# A nanobody against a Hexacorallia F5/8 type C domain

The target is an F5/8 type C domain-containing protein from Hexacorallia, possibly one domain of it: MFLIAACGPLGMEDRRIQDSQINSSSDWDGFHRAALARLHNEMSGGDKGAWSAKEKQIGEYLQIDLGQVTWITHAATQGRHEIDREINQWVMSYKLTYSDDGAEWKEYKEAGQTKVFSANRDRDSVVTNPLFPAIKSRYIRFLPLTWYKHISMRVEIYGCGL

The starting binder is a nanobody: QVQLVESGGGLVQAGGSLRLSCAASGRTSSIFDYGWFRQAPGKEREFVAVVIPIYGFTDYAHSVKGRFTISRDNAKNTVYLQMNSLKPEDTAVYYCAVASYNSGGFDDAYWGQGTQVTVSS

Backbone model:
Amino acid sequence: MFLIAACGPLGMEDRRIQDSQINSSSDWDGFHRAALARLHNEMSGGDKGAWSAKEKQIGEYLQIDLGQVTWITHAATQGRHEIDREINQWVMSYKLTYSDDGAEWKEYKEAGQTKVFSANRDRDSVVTNPLFPAIKSRYIRFLPLTWYKHISMRVEIYGCGL
Amino acid sequence: QVQLVESGGGLVQAGGSLRLSCAASGRTSSIFDYGWFRQAPGKEREFVAVVIPIYGFTDYAHSVKGRFTISRDNAKNTVYLQMNSLKPEDTAVYYCAVASYNSGGFDDAYWGQGTQVTVSS
């Protein structure tokens, strides 16, 4: 009998991934910071219901440091939570990059081509995308390619420990 | 910097087909993606389809997937929406939009004036 690593969510929603492990290329402001990008996060106490980038441009990213090399099998996204439902912001498609050292980044590809993922079409629905093949890495970045109103997202990543 | 001219709307019976066109002119080298959106009376504008040419990526709203096809003419800056198996709930004003490399978001996009599609039962 050998031990099989646990598989499932890697800790955005349940906070096993600490706030200090969640970074971004930029934040709209401190109330839209990267650490608010946890799946199912809700706006609270002045903090908004997602990460929002400073600018609406290609090249912005949300980064998760898993602390160790980990198998990543799925990625899930949501738009921005908003109590009064007056703010409609979400990422509509993205690509992924990954790294073992935080310095050298690879684009995620399927069949030799950069994989573009369909993401959200509303504020709160969860869209889960499988990674086939899985990513084996420590760092992962979501790089939005299209969006509605602003680059705003909540995320979860799924996988197995080594 | 980009002008959009839409065409192809009209009245059609349920089960029928229409092909919408959107011709882009002006500073078309800056276009990152093309999209189709629609708005029915009393409803919010909703996403229908997108193409990102440099990635060969297309995507659709769940309500139209399998029935609608977005495509682009490589020789022209024209995007099409082929709409098959039309249903009365597809009745809406359809808008073409394009977004630039500086913004992949349709909020800052160039929009057409819209074309009416009416599907009778």
């Amino acid at each position: 009998m050998f031990l099989i690593a646990a598989c499932g969510p890697l800790g955005m929603e349940d906070r096993r991934i600490q706030d200090s492990q969640i970074n971004s290329s930029s934040d709209w402001d401190g109330f839209h910071r990267a650490a608010l990008a946890r799946l199912h996060n809700e706006m609270s106490g002045g903090d908004k219901g997602a990460w929002s980038a400073k600018e609406k441009q290609i090249g912005e990213y949300l980064q998760i440091d898993l602390g160790q090399v980990t198998w990543i099998t799925h990625a899930a996204t949501q738009g921005r939570h908003e109590i009064d439902r007056e703010i409609n912001q979400w990422v509509m498609s993205y690509k992924l990059t990954y790294s073992d050292d935080g310095a050298e980044w690879k684009e995620y590809k399927e069949a030799g081509q950069t994989k573009v993922f369909s993401a959200n079409r509303d504020r709160d629905s969860v869209v889960t995308n499988p990674l086939f093949p899985a990513i084996k890495s420590r760092y992962i970045r979501f790089l939005p390619l299209t969006w509605y109103k602003h680059i705003s997202m909540r995320v979860e990543i799924y996988g197995c420990g080594l | 910097q980009v002008q959009l001219v839409e065409s192809g709307g009209g009245l059609v019976q349920a089960g029928g087909s229409l092909r919408l066109s959107c011709a882009a002119s002006g500073r078309t080298s800056s276009i990152f993606d093309y999209g189709w959106f629609r708005q029915a009376p009393g409803k919010e504008r909703e996403f229908v389809a997108v193409v990102i040419p440099i990635y060969g990526f297309t995507d659709y709203a769940h309500s139209v997937k399998g029935r609608f096809t977005i495509s682009r003419d490589n020789a022209k800056n024209t995007v099409y929406l082929q709409m098959n198996s039309l249903k009365p709930e597809d009745t809406a004003v359809y808008y073409c939009a394009v977004a630039s490399y500086n913004s992949g978001g349709f909020d800052d996009a160039y929009w057409g004036q819209g074309t009416q599609v009416t599907v009778s039962s």

Numbering is sequential along each chain, not by an antibody scheme. All structures and effects on binding are a prediction model's estimates, not measurements.

The site on the target combines strand residues, including Met92, Ser93, Lys95 and Leu145 to Tyr148, with loops carrying Lys56 to Ile58, Thr114, Val116, Ser118, Arg121 and Lys149. The binder's CDR2 loop lies across the Val116 side, while CDR3 faces Lys56 and Lys149. Each design is made from the best so far, called the parent.

## The Arg121 edge and the CDR3 loop

For the aspartate 59 to proline variant, the interface is predicted to bind far worse. In the parent, Asp59 of CDR2 hydrogen-bonds to target Ser118 and forms a salt bridge with Arg121. Proline can do neither and also restricts the backbone, which may explain why the model cannot place the variant reliably.

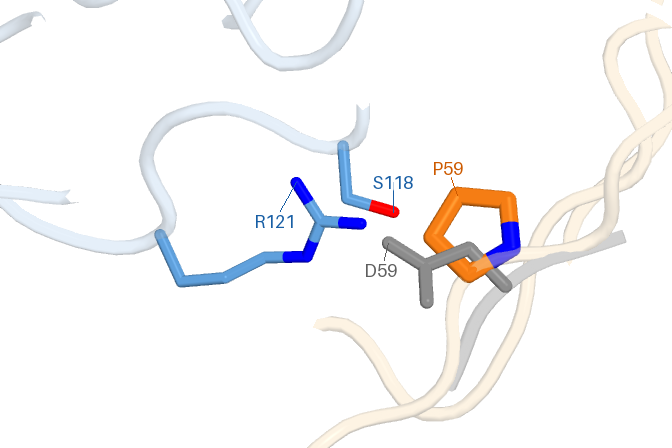
Aspartate 59 to proline, overlaid on the parent's pose, with the old side chain gray, the new one orange, and target Ser118 and Arg121 blue. In every panel, a dashed line is a polar contact in that particular model; the description keeps to bonds found in a majority of the models.

Predicted binding strength for the asparagine 102 to leucine variant is higher than for the parent. Both side chains only graze target Lys56, Gln57 and Ile58, so the contacts of this CDR3 position do not explain the gain. Leu102 is carried forward.

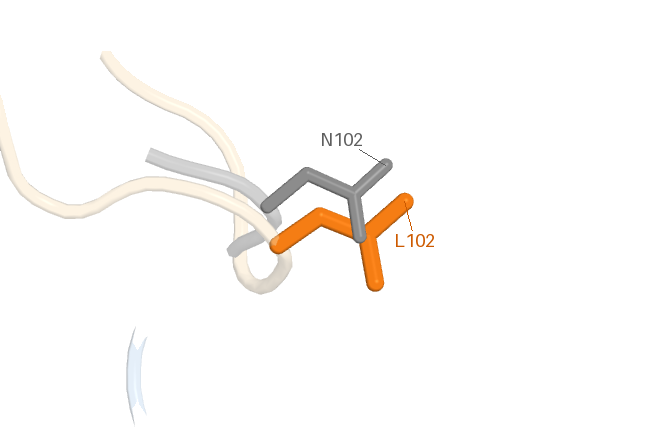
Asparagine 102 to leucine, with no target residue near enough to be drawn.

Per the model, glycine 104 to isoleucine probably impairs recognition severely. Gly104 of CDR3 lies lightly against target Ile58 and Leu145 to Trp147, and the variant has no dependable docking. A branched side chain may be too large for this space.

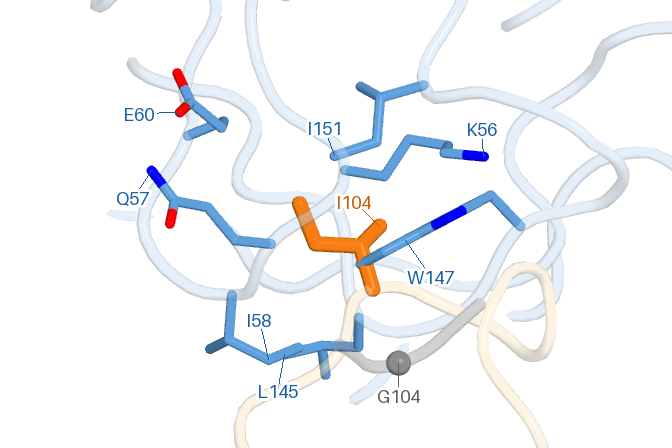
Glycine 104 to isoleucine, overlaid on the parent's pose, among target residues including Ile58, Leu145 and Trp147.

## The CDR2 aromatics

With tyrosine 55 to tryptophan and aspartate 59 to serine together, the nanobody is expected to bind far worse. The parent's Tyr55 hydrogen-bonds to target Lys95 and rests on Thr114, Val116 and Leu145, while its Asp59 holds Ser118 and Arg121. The variant lacks both the phenolic hydroxyl and the charge, and finds no settled position. The loss cannot be assigned to either mutation alone.

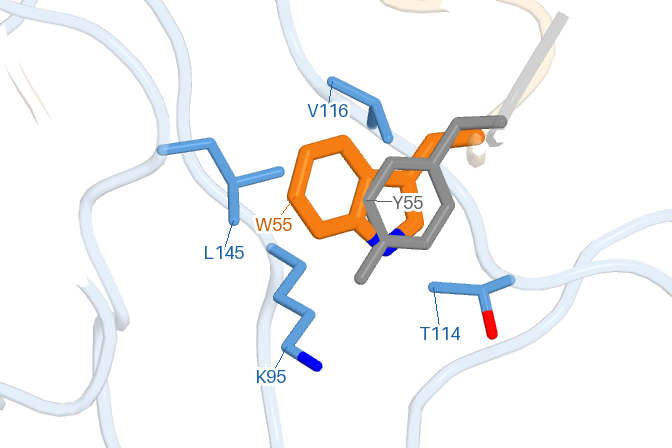
Tyrosine 55 to tryptophan, overlaid on the parent's pose, with target Lys95, Thr114, Val116 and Leu145.

Computed affinity for the phenylalanine 57 to valine variant is far below the parent's. The ring covers target Ser93, Val116 and Phe117. Valine is probably too short to span that surface, and no convincing complex emerges.

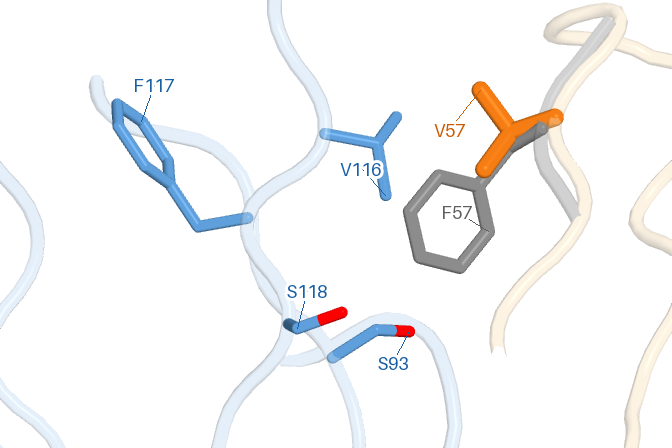
Phenylalanine 57 to valine, with target Ser93, Val116, Phe117 and Ser118.

## Along the Leu145 strand

The model suggests that glycine 104 to alanine impairs recognition. The new methyl group presses against target Ile58 and Trp147, which glycine only skims. Added contact is not necessarily useful: even this small group may crowd the loop or disfavor a backbone shape open to glycine.

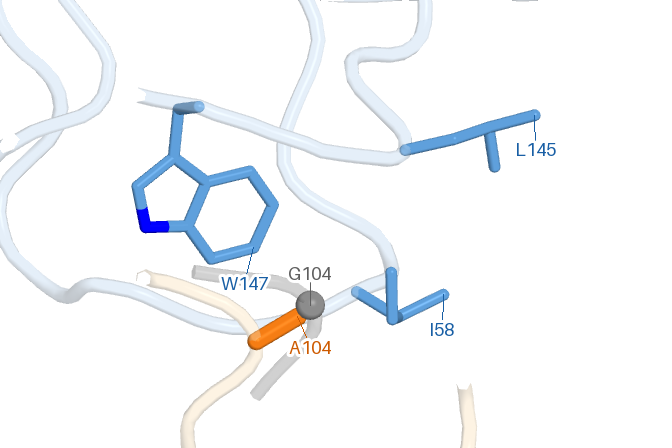
Glycine 104 to alanine, with target Ile58, Leu145 and Trp147.

For the aspartate 33 to asparagine variant, the modelled interface binds better. Asp33 of CDR1 has only marginal contact with target Leu145 and Thr146, and Asn33 only with Thr146. Removing a charge beside an uncharged patch may make it easier to bury, though no new contact accounts for the result. Asn33 joins Leu102 in the parent.

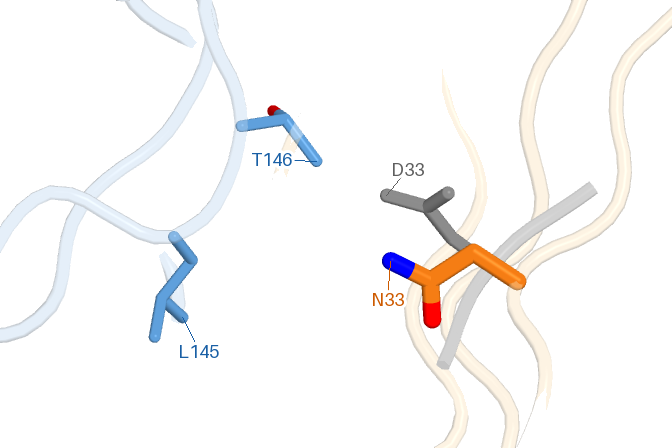
Aspartate 33 to asparagine, with target Leu145 and Thr146.

Predicted binding for the isoleucine 52 to leucine variant seems level with the parent. Ile52 of CDR2 sits against target Thr146, and leucine reaches Leu145 as well. The two equally sized hydrophobic side chains appear to serve similarly, and the parent is unchanged.

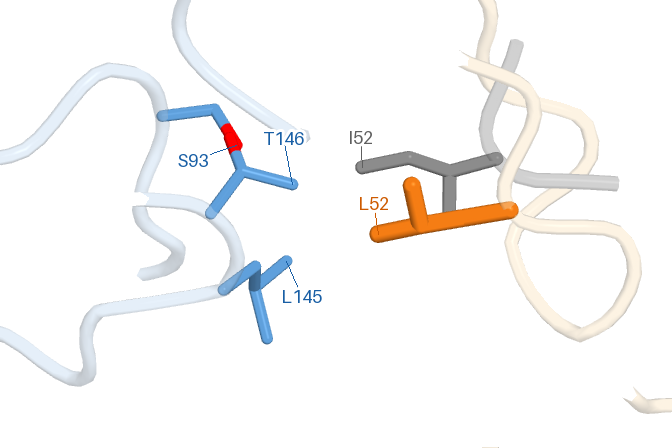
Isoleucine 52 to leucine, with target Ser93, Leu145 and Thr146.

## Between Lys56 and Lys149

Per the model, aspartate 107 to glutamate probably weakens recognition. In the current parent, Asp107 of CDR3 forms a salt bridge with target Lys56 and lies against Lys149. Glutamate keeps the charge but scarcely meets either lysine, suggesting that its extra methylene misplaces the carboxylate.

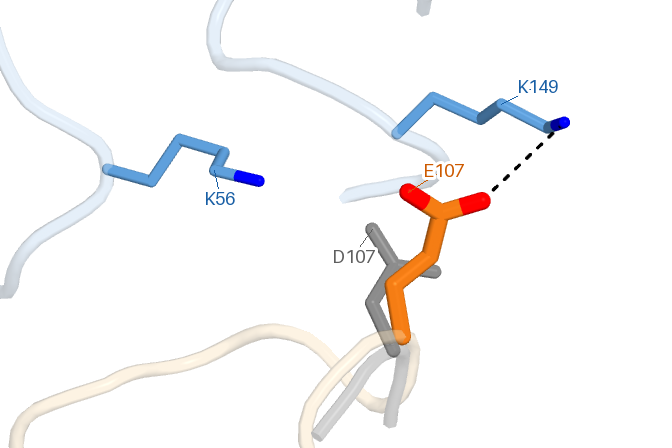
Aspartate 107 to glutamate, with target Lys56 and Lys149.

The aspartate 107 to asparagine variant is predicted to bind worse. Asparagine stays against target Lys149 and hydrogen-bonds to its backbone, but the salt bridge to Lys56 is gone. The position seems to need both the length and the charge of aspartate.

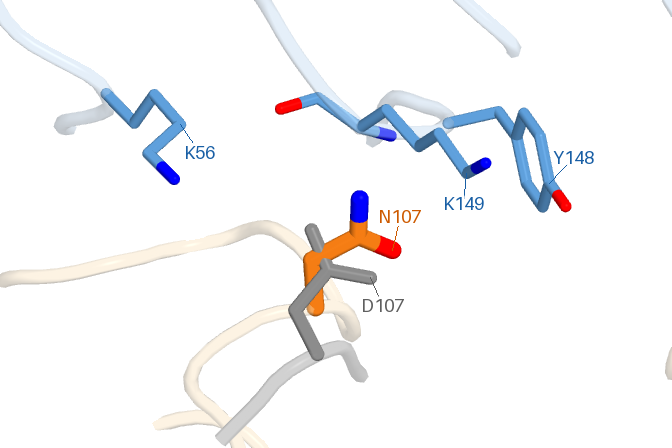
Aspartate 107 to asparagine, with target Lys56, Tyr148 and Lys149.

## Around Ser118

In the model, phenylalanine 57 to tryptophan probably leaves recognition intact. The indole retains contact with target Ser93, Val116 and Ser118, gives up Phe117, and hydrogen-bonds to the backbone of Val116. Binder Ile52 also gains contact with target Leu145. A larger aromatic ring apparently fits without net benefit, so Phe57 stays.

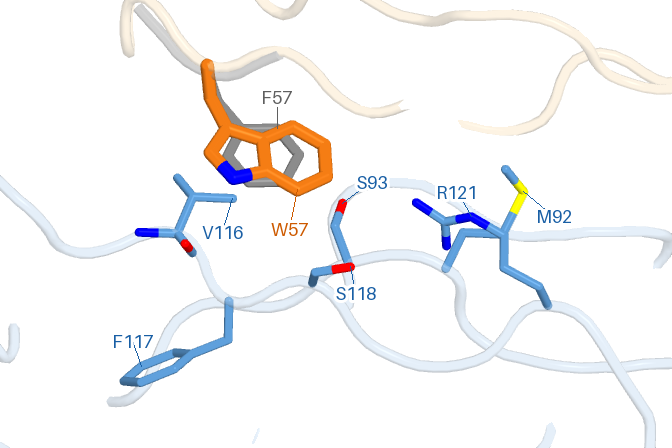
Phenylalanine 57 to tryptophan, with target residues including Ser93, Val116, Phe117 and Ser118.

For the aspartate 59 to leucine variant, the interface is computed to bind far worse. Leucine can replace neither the hydrogen bond to target Ser118 nor the salt bridge to Arg121, and the binder's placement becomes uncertain. Since leucine lacks proline's backbone restriction, the missing carboxylate is the likely common cause.

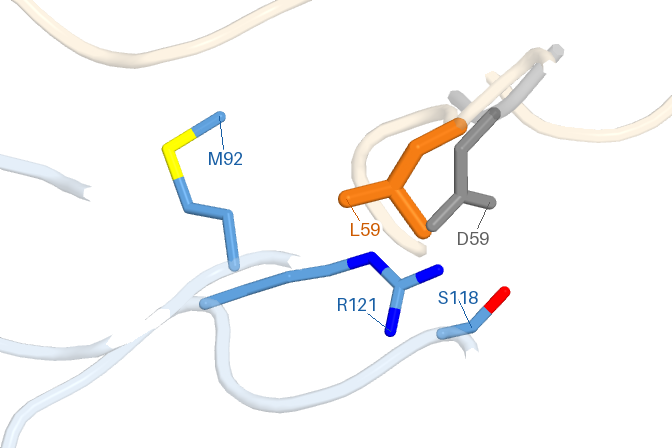
Aspartate 59 to leucine, with target Met92, Ser118 and Arg121.

## From Lys95 across to Trp147 and Ile58

Expected affinity for tyrosine 55 to serine combined with serine 103 to tyrosine is far lower than for the parent. Serine is probably too short to replace Tyr55 against target Lys95, Thr114, Val116 and Leu145. In CDR3, a large ring replaces a residue that only brushes target Lys56 and Trp147. No reliable complex is found, and either mutation could be responsible.

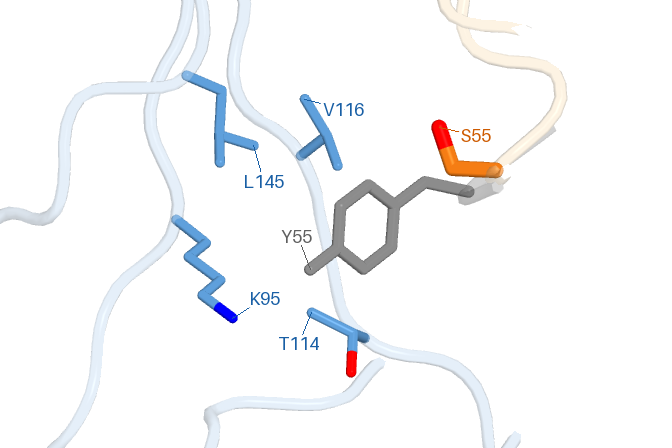
Tyrosine 55 to serine, with target Lys95, Thr114, Val116 and Leu145.

Per the model, glycine 105 to tyrosine probably impairs recognition. Gly105 of CDR3 hardly reaches target Trp147, whereas tyrosine lies against Lys56, Trp147, Tyr148 and Lys149. However, binder Asp107 loses its salt bridge to Lys56, a cost that may outweigh the added packing.

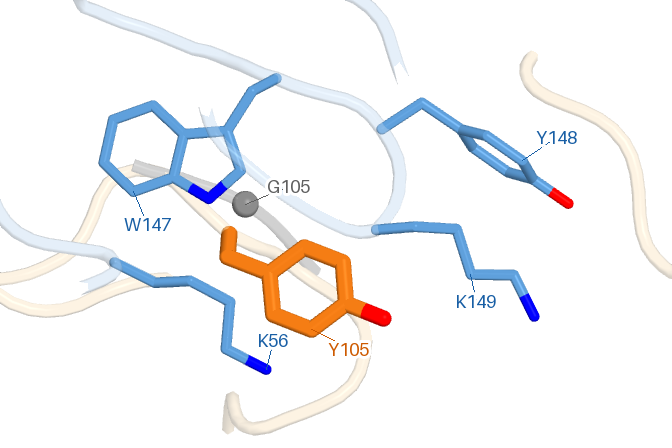
Glycine 105 to tyrosine, with target Lys56, Trp147, Tyr148 and Lys149.

The tyrosine 55 to phenylalanine variant is predicted to bind far worse. The ring still covers target Thr114, Val116 and Leu145, but the hydrogen bond to Lys95 disappears. Because only the hydroxyl is removed, this design points to that bond as a major contribution.

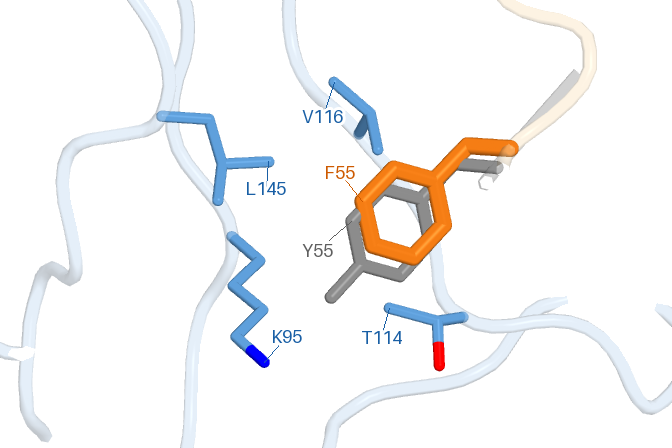
Tyrosine 55 to phenylalanine, with target Lys95, Thr114, Val116 and Leu145.

Modelled binding for the leucine 102 to glycine variant is weaker than for the parent. In this parent, Leu102 shares a backbone-to-backbone hydrogen bond with target Ile58, while glycine makes only glancing contact with Lys56 to Ile58. Glycine has the same backbone groups, so the leucine side chain may help hold them in position.

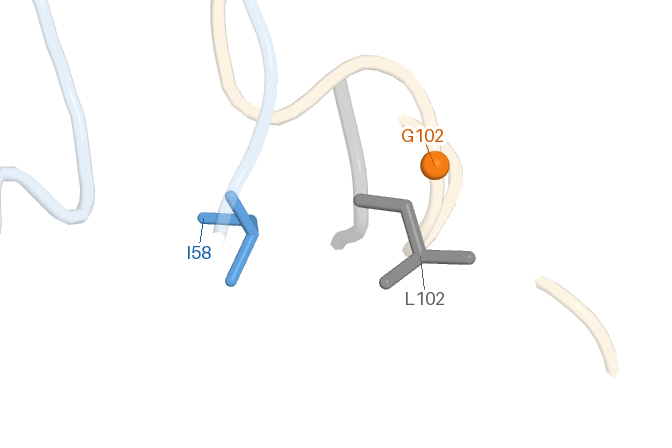
Leucine 102 to glycine, with target Ile58.

The model indicates that glycine 104 to tyrosine probably damages recognition badly. The backbone of the parent's Gly104 now hydrogen-bonds to that of target Trp147. So close an approach presumably leaves no room for a ring, and the variant cannot be docked with confidence.

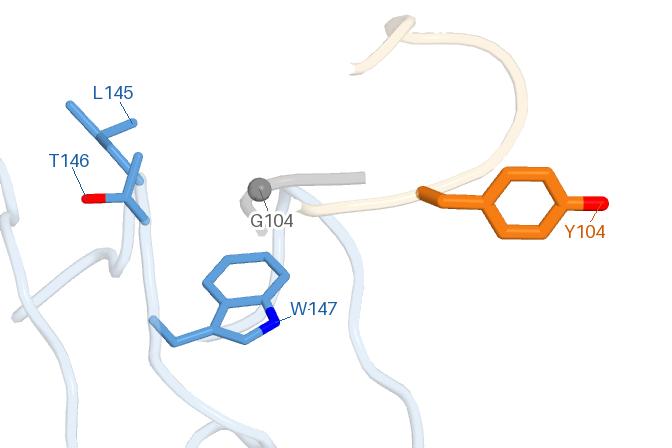
Glycine 104 to tyrosine, overlaid on the parent's pose, with target Leu145, Thr146 and Trp147.

With isoleucine 52 to leucine and serine 103 to asparagine together, the interface is predicted to bind better. Leu52 again touches target Leu145 as well as Thr146, and position 103 trades faint contact with Lys56 and Trp147 for faint contact with Ile58 and Trp147. Elsewhere in the binder, Asp107 gains packing against target Lys56, Phe47 loses Arg121, and Phe57 loses Phe117 and Ser118. Since Leu52 alone makes little difference, Asn103 probably contributes, by itself or with Leu52, though its contacts do not show how. Both mutations are kept.

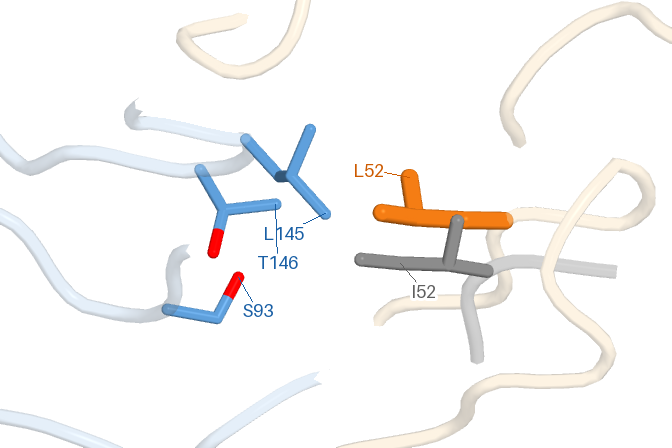
Isoleucine 52 to leucine in the double mutant, with target Ser93, Leu145 and Thr146.

## The interface as a whole

The best design carries Asn33, Leu52, Leu102 and Asn103. It is predicted to bind far better than the starting nanobody, with a confidently modelled interface.

Its sequence is: QVQLVESGGGLVQAGGSLRLSCAASGRTSSIFNYGWFRQAPGKEREFVAVVLPIYGFTDYAHSVKGRFTISRDNAKNTVYLQMNSLKPEDTAVYYCAVASYLNGGFDDAYWGQGTQVTVSS

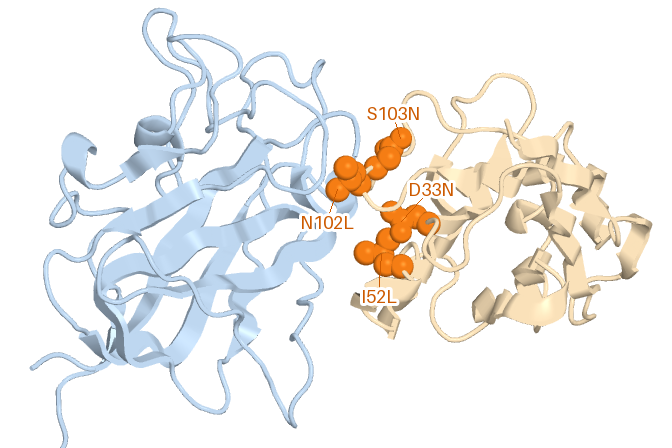
The final complex, with the target pale blue, the binder pale orange, and side chains that differ from the start as orange spheres.

The predictions favor a binder anchored by three CDR2 side chains: a tyrosine at 55 whose hydroxyl reaches target Lys95, a large aromatic at 57 over Ser93 and Val116, and an aspartate at 59 for Ser118 and Arg121. Beside the target's Leu145 and Thr146, they accept leucine or isoleucine at 52 and prefer neutral asparagine to aspartate at 33.

In CDR3, they favor Leu102 and Gly104, whose backbones pair with target Ile58 and Trp147, and Asp107 for its salt bridge to target Lys56. Asn103 is favored at least in the company of Leu52. They disfavor removing the hydroxyl at 55, shrinking the side chain at 57, losing either anchoring carboxylate, lengthening the acid at 107, and adding bulk at 104 or 105, even where that bulk touches more of the target.